Editing a minibinder against cytochrome c551

The target is cytochrome c551 from Thermoactinomycetaceae.

Target sequence: MVGSHWKRVAVLAGTVFLLAACVQENPPADEGADNNQDDSGGAVEQTTAENIYNNNCMSCHGQNLEGVSGPGLKEVGAKYSQEEIEEIIMNGKGRMPAIKQLSDENRAVLAEWLAEHK

Starting binder sequence: MTKAEFDALIKRLLRELVAAKSEREARRLLDEIIRQIRAYDGDDPEYTRMLALMAEQSMKYYKQAKTDLQREQAKRGALNAMTNFIDAQ

Predicted structure:
Amino acid sequence: MVGSHWKRVAVLAGTVFLLAACVQENPPADEGADNNQDDSGGAVEQTTAENIYNNNCMSCHGQNLEGVSGPGLKEVGAKYSQEEIEEIIMNGKGRMPAIKQLSDENRAVLAEWLAEHK
Amino acid sequence: MTKAEFDALIKRLLRELVAAKSEREARRLLDEIIRQIRAYDGDDPEYTRMLALMAEQSMKYYKQAKTDLQREQAKRGALNAMTNFIDAQ
């Protein structure tokens, strides 16, 4: 009888409003235009950095930077400069792996955005 | 199963998750990933715990998503983050 026990962890999902803003992944063009409501439901346009974050970081650090298996990042820019954040992303730190699939440009864009969070 | 077999299994399921064509299939794959992680009896309980947290958060994000973009980000985020974590451990 093991099937139902793994669901117990989700009880804390009351932090609910992770529904924040997700519109597009990577900078397709700036166009949030939509036709009929596909992406609408109150959607908010995502910046390039937010798309990179959601595709690479969110499962560990949270949709709102609140922390999950990795630490929260809401004030990471107060602790690290952009260059230090780039190095952490590129090389990893502790149990955080290097995020090797990011180009140098995208890593800088993500790190600059994270550094703004103080 | 060995850690190598477990790691390969999780990575394969994550690739299938991203390739899933329906919400029902994606949810089933996320459930399967979580089940496999929770059943795995490995030597590093912290490794297993962190993988479970990532997978469970990805399921949460997938279920809460309101747009197709958000659902794809939940799936892609799970693949990217968990594969990187597995490969680094």

All structures and binding effects described here are computed estimates, and it would take experiments to confirm them.

What happens when Arg38Lys exchanges one positive side chain for another in the binder's second helix? The edit is predicted to be harmless. Neither residue keeps up a contact with the target, so there is apparently little to gain or lose. The starting sequence remains the working design, the best so far and the one on which the next edit is made.

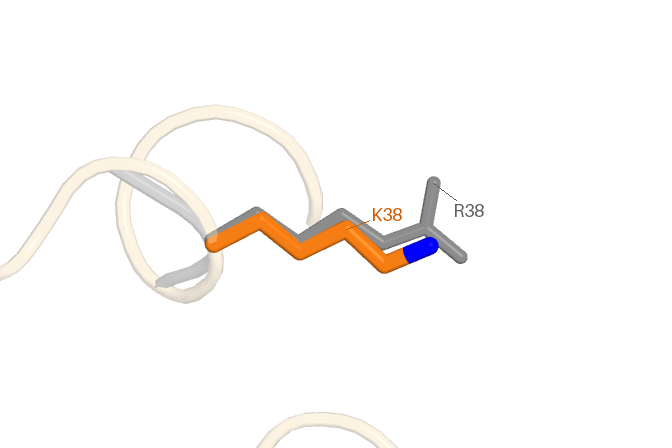
Arg38Lys, with the old binder laid onto the new pose, the old side chain gray and the new one orange; target residues are blue in close-ups, but none is near enough here. Each close-up shows one of several predicted models, with close polar atoms joined by dashes; the description keeps to bonds found in a majority of the models.

Does it matter if Leu53Val shortens a side chain in the third helix? The variant ranks about the same and is not kept. Valine rests against the target's Ser69 just as leucine does, so either hydrophobic residue seems adequate. Elsewhere, binder Tyr61 gains a hydrogen bond to the backbone of target Met58, with no evident benefit.

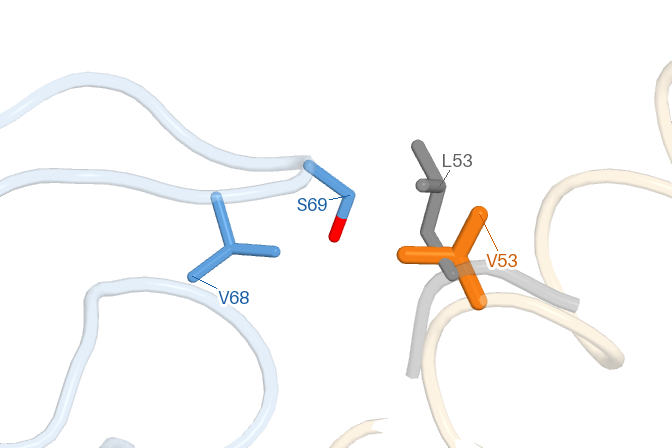
Leu53Val, with target Val68 and Ser69.

What about Leu69Ser, Gly77His and Asn84Ile together, all in the fourth helix? Predicted affinity is essentially unchanged, and the working design stays. Where glycine only grazes the target, His77 lies against Asn55 and Asn56 and forms hydrogen bonds to Ser59 and the Asn55 backbone. However, binder position 69 loses its contact with target Gln46, and Ile84 keeps target Pro97 but cannot hydrogen-bond to Gln101 as asparagine does. The pose also shifts, with binder Gln73 trading its contacts on target Gln46, Asn51 and Asn54 for a bond to Asn55. Gains and losses may cancel, but this step cannot separate them.

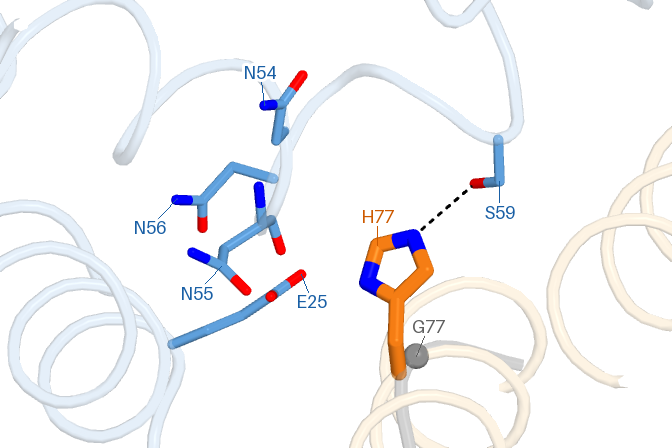
Gly77His, with the old binder laid onto the new pose, and target Glu25, Asn54, Asn55, Asn56 and Ser59.

How does Asn80His fare, in the same helix? It ranks worse and is dropped. The amide of binder Asn80 forms hydrogen bonds to target Asn56 and the backbone of Asn55, whereas histidine only brushes these residues and Gln101. The binder shifts, and although its third helix gains some contact, its Gln73 and Arg76 stop packing against target Asn54 and Asn55. The ring probably cannot put its polar atoms where the smaller amide does.

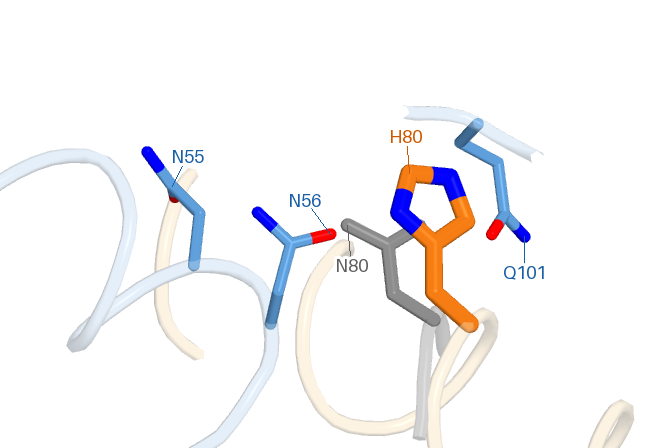
Asn80His, with target Asn55, Asn56 and Gln101.

What comes of combining Glu16Gln, in the first helix, with Arg76Gln and Gly77Ser in the fourth? Predicted affinity increases, and all three edits enter the working design. Binder position 16 has no lasting target contact in either form, and position 76 leans on target Asn55 before and after. The visible change is at Ser77, which settles against target Asn55 and Met58 and hydrogen-bonds to Ser59 through both its backbone and its hydroxyl. Serine adds a polar group with little bulk, making it the likeliest contributor, although the edits are not tested separately.

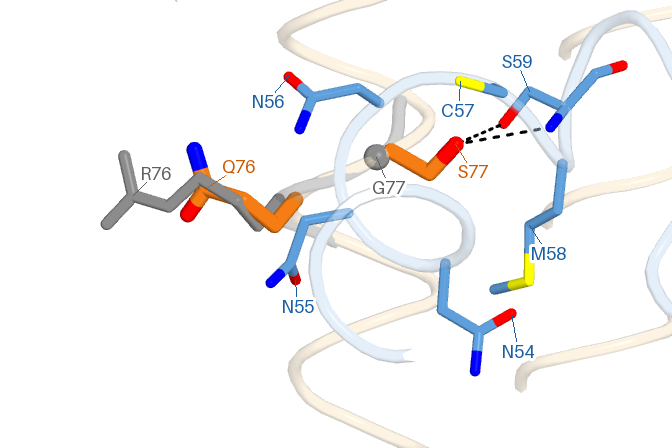
Gly77Ser and Arg76Gln, with the target stretch from Asn54 to Ser59.

What does reversing a charge in the third helix with Glu46Arg do? The ranking hardly moves, and the edit is not carried forward. Glutamate only skims target Arg95, and arginine makes no stable contact, while binder Met50 loses its packing on Arg95. Opposite charges near each other can look important, but this loose pairing seems to contribute little.

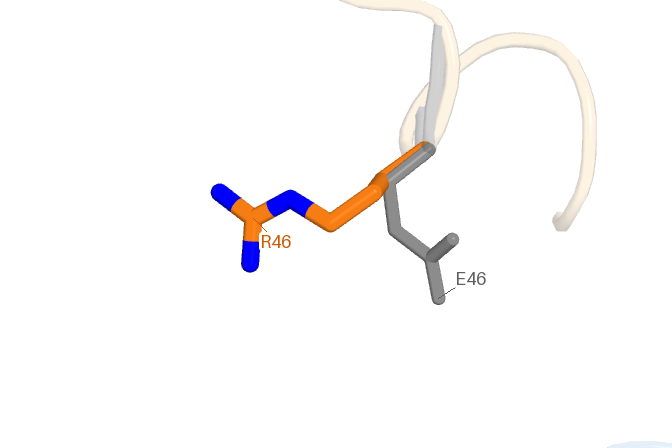
Glu46Arg, with the old binder laid onto the new pose and no target residue near enough to draw.

Suppose Ala81Asn puts an amide on the fourth helix: which way does the prediction go? The variant is inferior by the score. Alanine sits at the edge of contact with target Asn56, Ser59 and Cys60, while asparagine presses against Cys57, Ser59 and Cys60. The added contact may amount to crowding, or may take a polar group out of water without supplying it with partners.

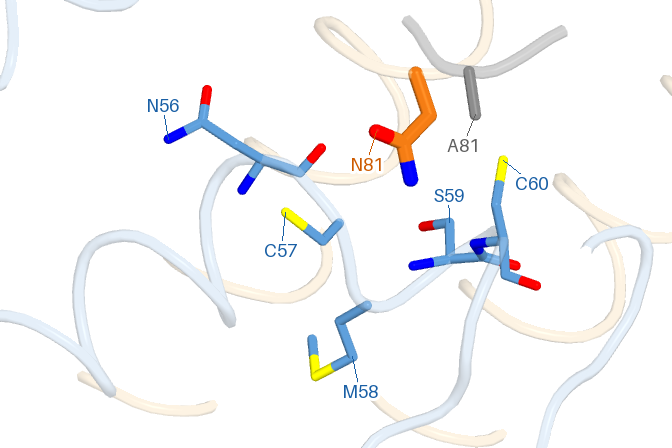
Ala81Asn, with the target stretch from Asn56 to Cys60.

And what of the longer amide, in Ala81Gln? This too is predicted to be harmful, so alanine stays. Glutamine packs against the same patch and forms hydrogen bonds to the backbones of target Asn56, Ser59 and Cys60. Those contacts look favorable and do not explain the result. Missing partners cannot account for both amides, so a better inference is that the space suits a side chain as small as alanine.

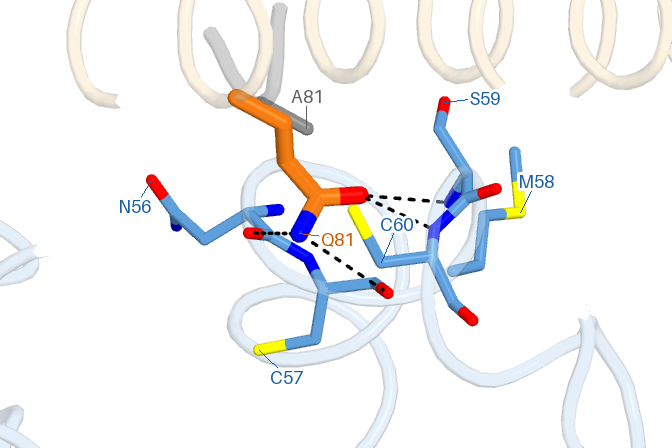
Ala81Gln, with target Asn56, Cys57, Met58, Ser59 and Cys60.

How does the fourth helix take Gln76Glu, Ser77Asn and Asn80Asp at once? The variant ranks far worse and is discarded. In the working design these positions engage target Asn55, Asn56, Met58 and Ser59, but the edited binder cannot be placed reliably, so its contacts are unknown. Aspartate lacks the hydrogen-bond donor of asparagine, position 77 grows, and two new negative charges would be costly to bury. Any of these could contribute.

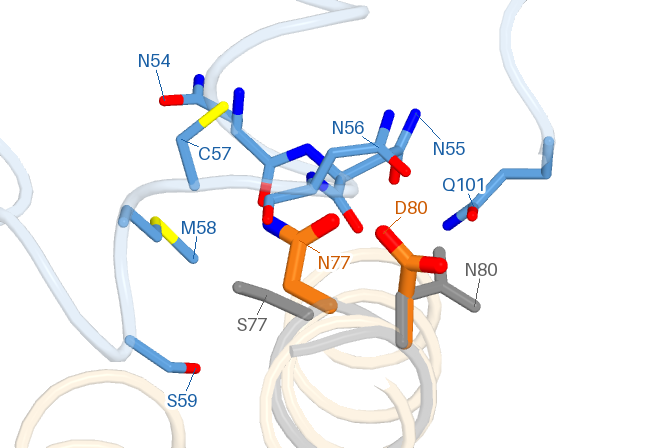
Ser77Asn and Asn80Asp, laid onto the earlier design's pose, with target Asn54 through Ser59 and Gln101.

What if Ser77Trp is made alone? Predicted affinity decreases sharply, and serine is retained. No dependable binding arrangement emerges. Tryptophan removes the hydroxyl that bonds to target Ser59 and probably needs more room than Asn55 and Met58 leave. The smaller ring of histidine is tolerated here in an earlier step, but with other edits and a shifted pose.

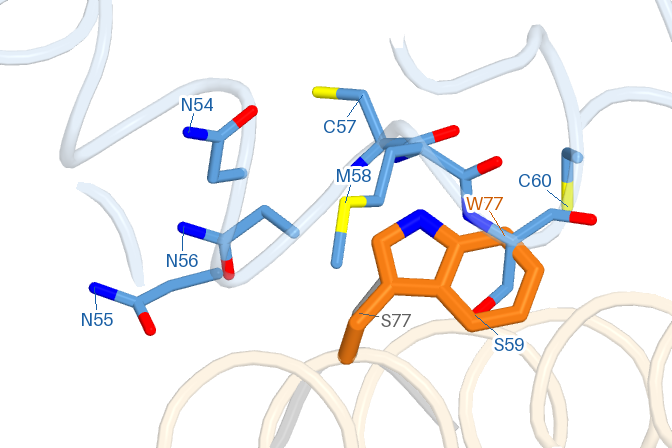
Ser77Trp, laid onto the earlier design's pose, with target Asn54 through Cys60.

Farther along that helix, what is the effect of Asn84Ser? It is predicted to be harmless, though it is not adopted. Serine still lies against target Pro97 but gives up asparagine's hydrogen bond to Gln101. That bond appears dispensable, which agrees with the level result of the combination containing Asn84Ile.

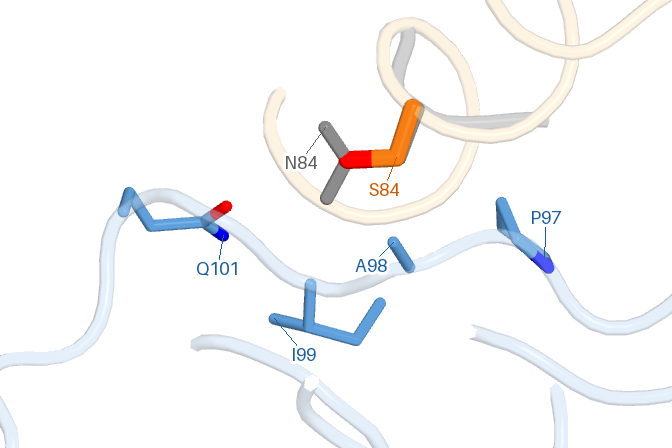
Asn84Ser, with target Pro97, Ala98, Ile99 and Gln101.

Where does Leu69Glu, near the start of the fourth helix, leave the design? It ranks worse, so leucine stays. Leucine makes only glancing contact with target Gln46, and glutamate has no steady partner, so direct contacts explain little. One possibility is that the added negative charge is unwelcome near an acidic part of the target, which includes Asp38 and Asp39.

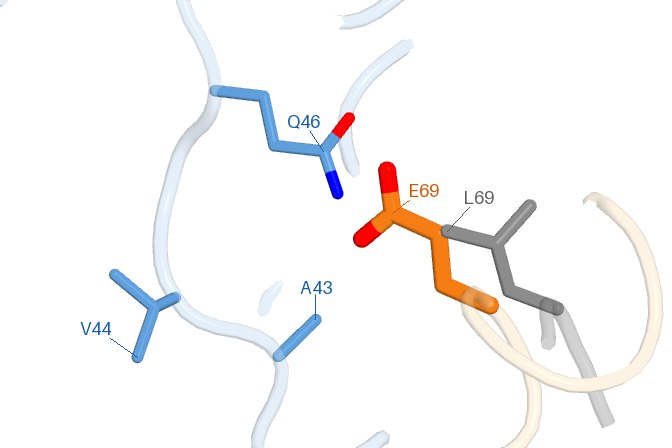
Leu69Glu, with target Ala43, Val44 and Gln46.

What follows when Gln57Trp in the third helix joins Asn80Asp and Phe85Ser in the fourth? The combination is far inferior by the score and is set aside. It yields no trustworthy pose, so we can only ask what is put at risk: binder Gln57 against target Val68, the bonds from binder Asn80 to target Asn55 and Asn56, and binder Phe85 against target Pro97. Both combinations containing Asn80Asp fare very poorly, which casts suspicion on it without isolating it.

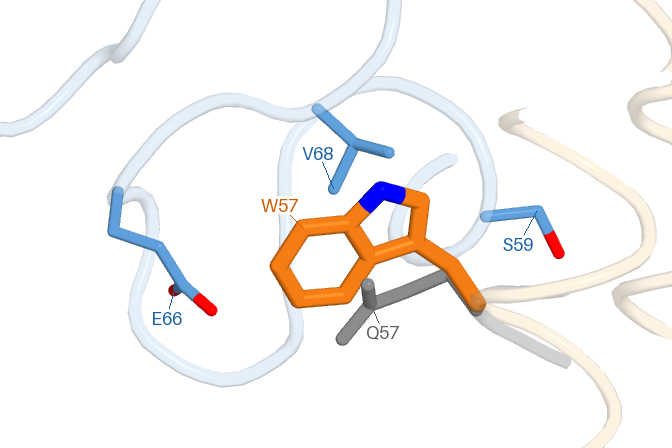
Gln57Trp, laid onto the earlier design's pose, with target Ser59, Glu66 and Val68.

How does Ser77Tyr, with a hydroxyl on an aromatic ring, compare with the working design? It is predicted to be very harmful and is not kept. As with tryptophan, the binder's placement becomes uncertain. Tyrosine holds its hydroxyl much farther from the backbone than serine does, so it presumably overshoots target Ser59 while its ring crowds the neighbors.

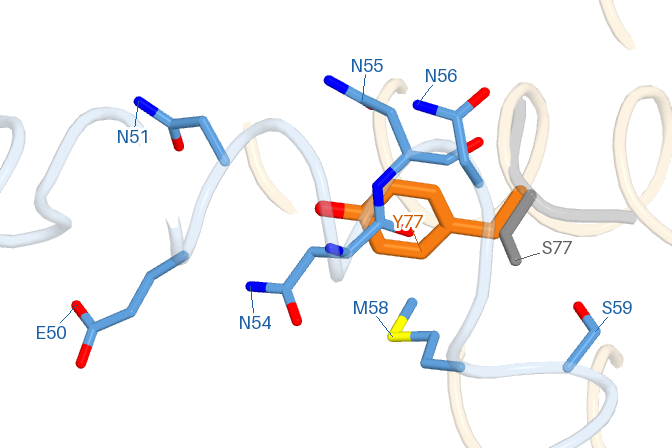
Ser77Tyr, laid onto the earlier design's pose, with target residues including Asn54, Asn55, Met58 and Ser59.

Does Gln70Lys, early in the fourth helix, make a difference? It ranks better and joins the working design. Glutamine has no persistent target contact, and lysine just reaches target Asp39, Gln46 and Gln63. Such light contact is a thin explanation, but charges attract over a distance. Attraction to the acidic region around Asp39 would also fit the opposite result for glutamate at neighboring binder position 69.

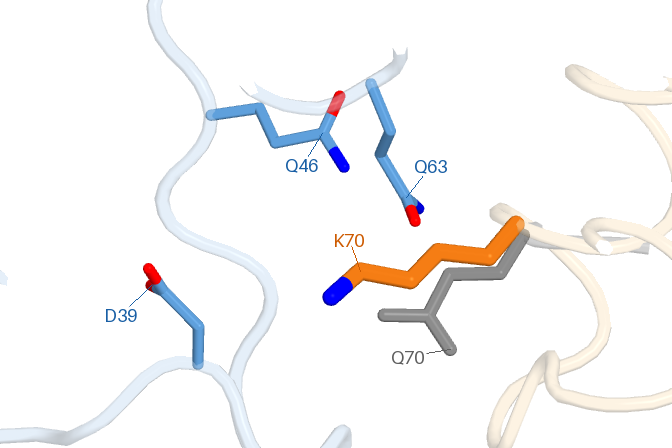
Gln70Lys, with target Asp39, Gln46 and Gln63.

Back in the third helix, what does Gln57Val bring? Predicted affinity increases greatly, and the working design takes the edit. Glutamine lies against target Val68, whereas valine fits against both Val68 and Ser59. A compact, nonpolar side chain plausibly matches the target's valine better, with less flexibility to lose on binding and no amide to pull out of water.

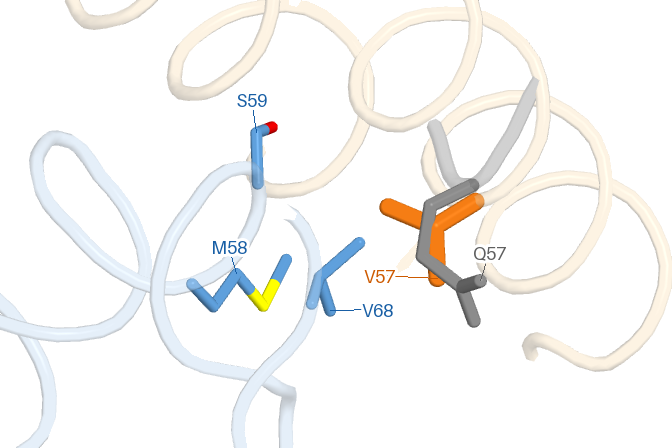
Gln57Val, with target Met58, Ser59 and Val68.

What happens when Glu46Ile and Tyr47Ser in the third helix accompany Ser77Ala? The variant ranks worse, leaving the working design unchanged. Binder positions 46 and 47 go from scarcely meeting target Arg95 to packing against it and hydrogen-bonding to it, respectively. Ala77 preserves the backbone bonds to target Asn55 and Ser59 and the packing on Asn55 and Met58, but the hydroxyl's bonds to Met58 and Ser59 vanish. That loss may outweigh the new contacts, though the other two edits could carry costs of their own.

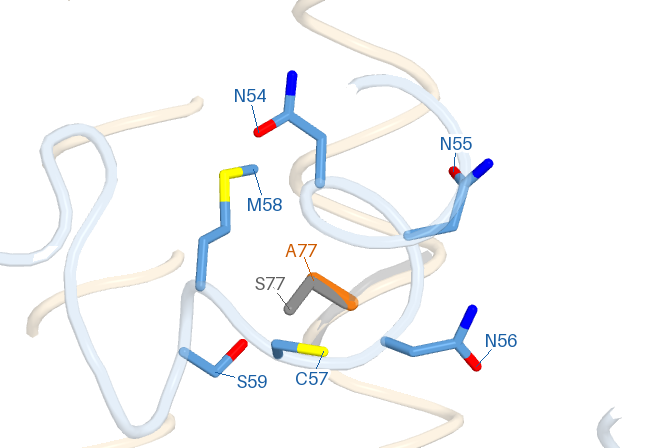
Ser77Ala, with the target stretch from Asn54 to Ser59.

The best design overall carries Glu16Gln, Gln57Val, Gln70Lys, Arg76Gln and Gly77Ser. It ranks far better than the start, and its interface is predicted with confidence.

Final binder sequence: MTKAEFDALIKRLLRQLVAAKSEREARRLLDEIIRQIRAYDGDDPEYTRMLALMAEVSMKYYKQAKTDLKREQAKQSALNAMTNFIDAQ

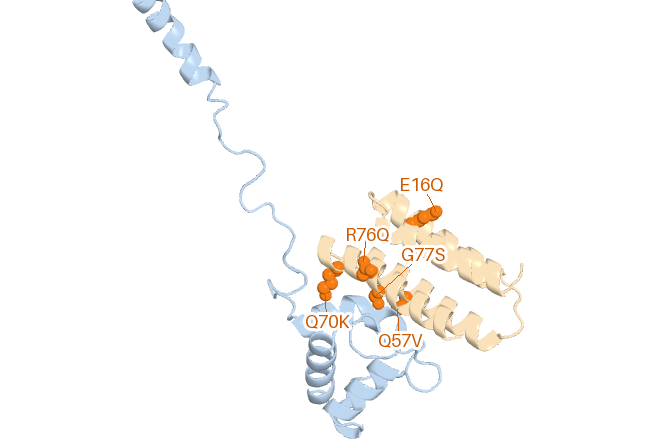
The whole final complex, with the target pale blue, the binder pale orange and the side chains that differ from the start as orange spheres.

So what does this target want from a binder? The predictions favor a close fit of short side chains against its stretch from Asn54 to Cys60. On the binder, that means serine at 77 to bond with target Met58 and Ser59, asparagine at 80 to bond with Asn55 and Asn56, alanine at 81, and a compact hydrophobic valine at 57 against target Ser59 and Val68. They also favor lysine at binder position 70, near target Asp39.

Around this center, the modelled interface uses binder Gln73 for hydrogen bonds to target Gln46, Asn51 and Asn54, and binder Met54 and Tyr61 for packing on target Cys60 and Met58, respectively. Binder Phe85 and Ala88 cover target Pro97, and binder Asp44 forms a salt bridge with target Arg95. None of these is edited alone, so their needs are less certain, while binder positions 38, 46, 53 and 84 each tolerate the single edit tried.

The predictions argue against tryptophan or tyrosine at binder position 77, amides at 81, histidine and possibly aspartate at 80, and glutamate at 69. Extra contacts alone do not ensure a better ranking, and at the center of this site the favored side chains are those that supply suitable chemistry with little bulk.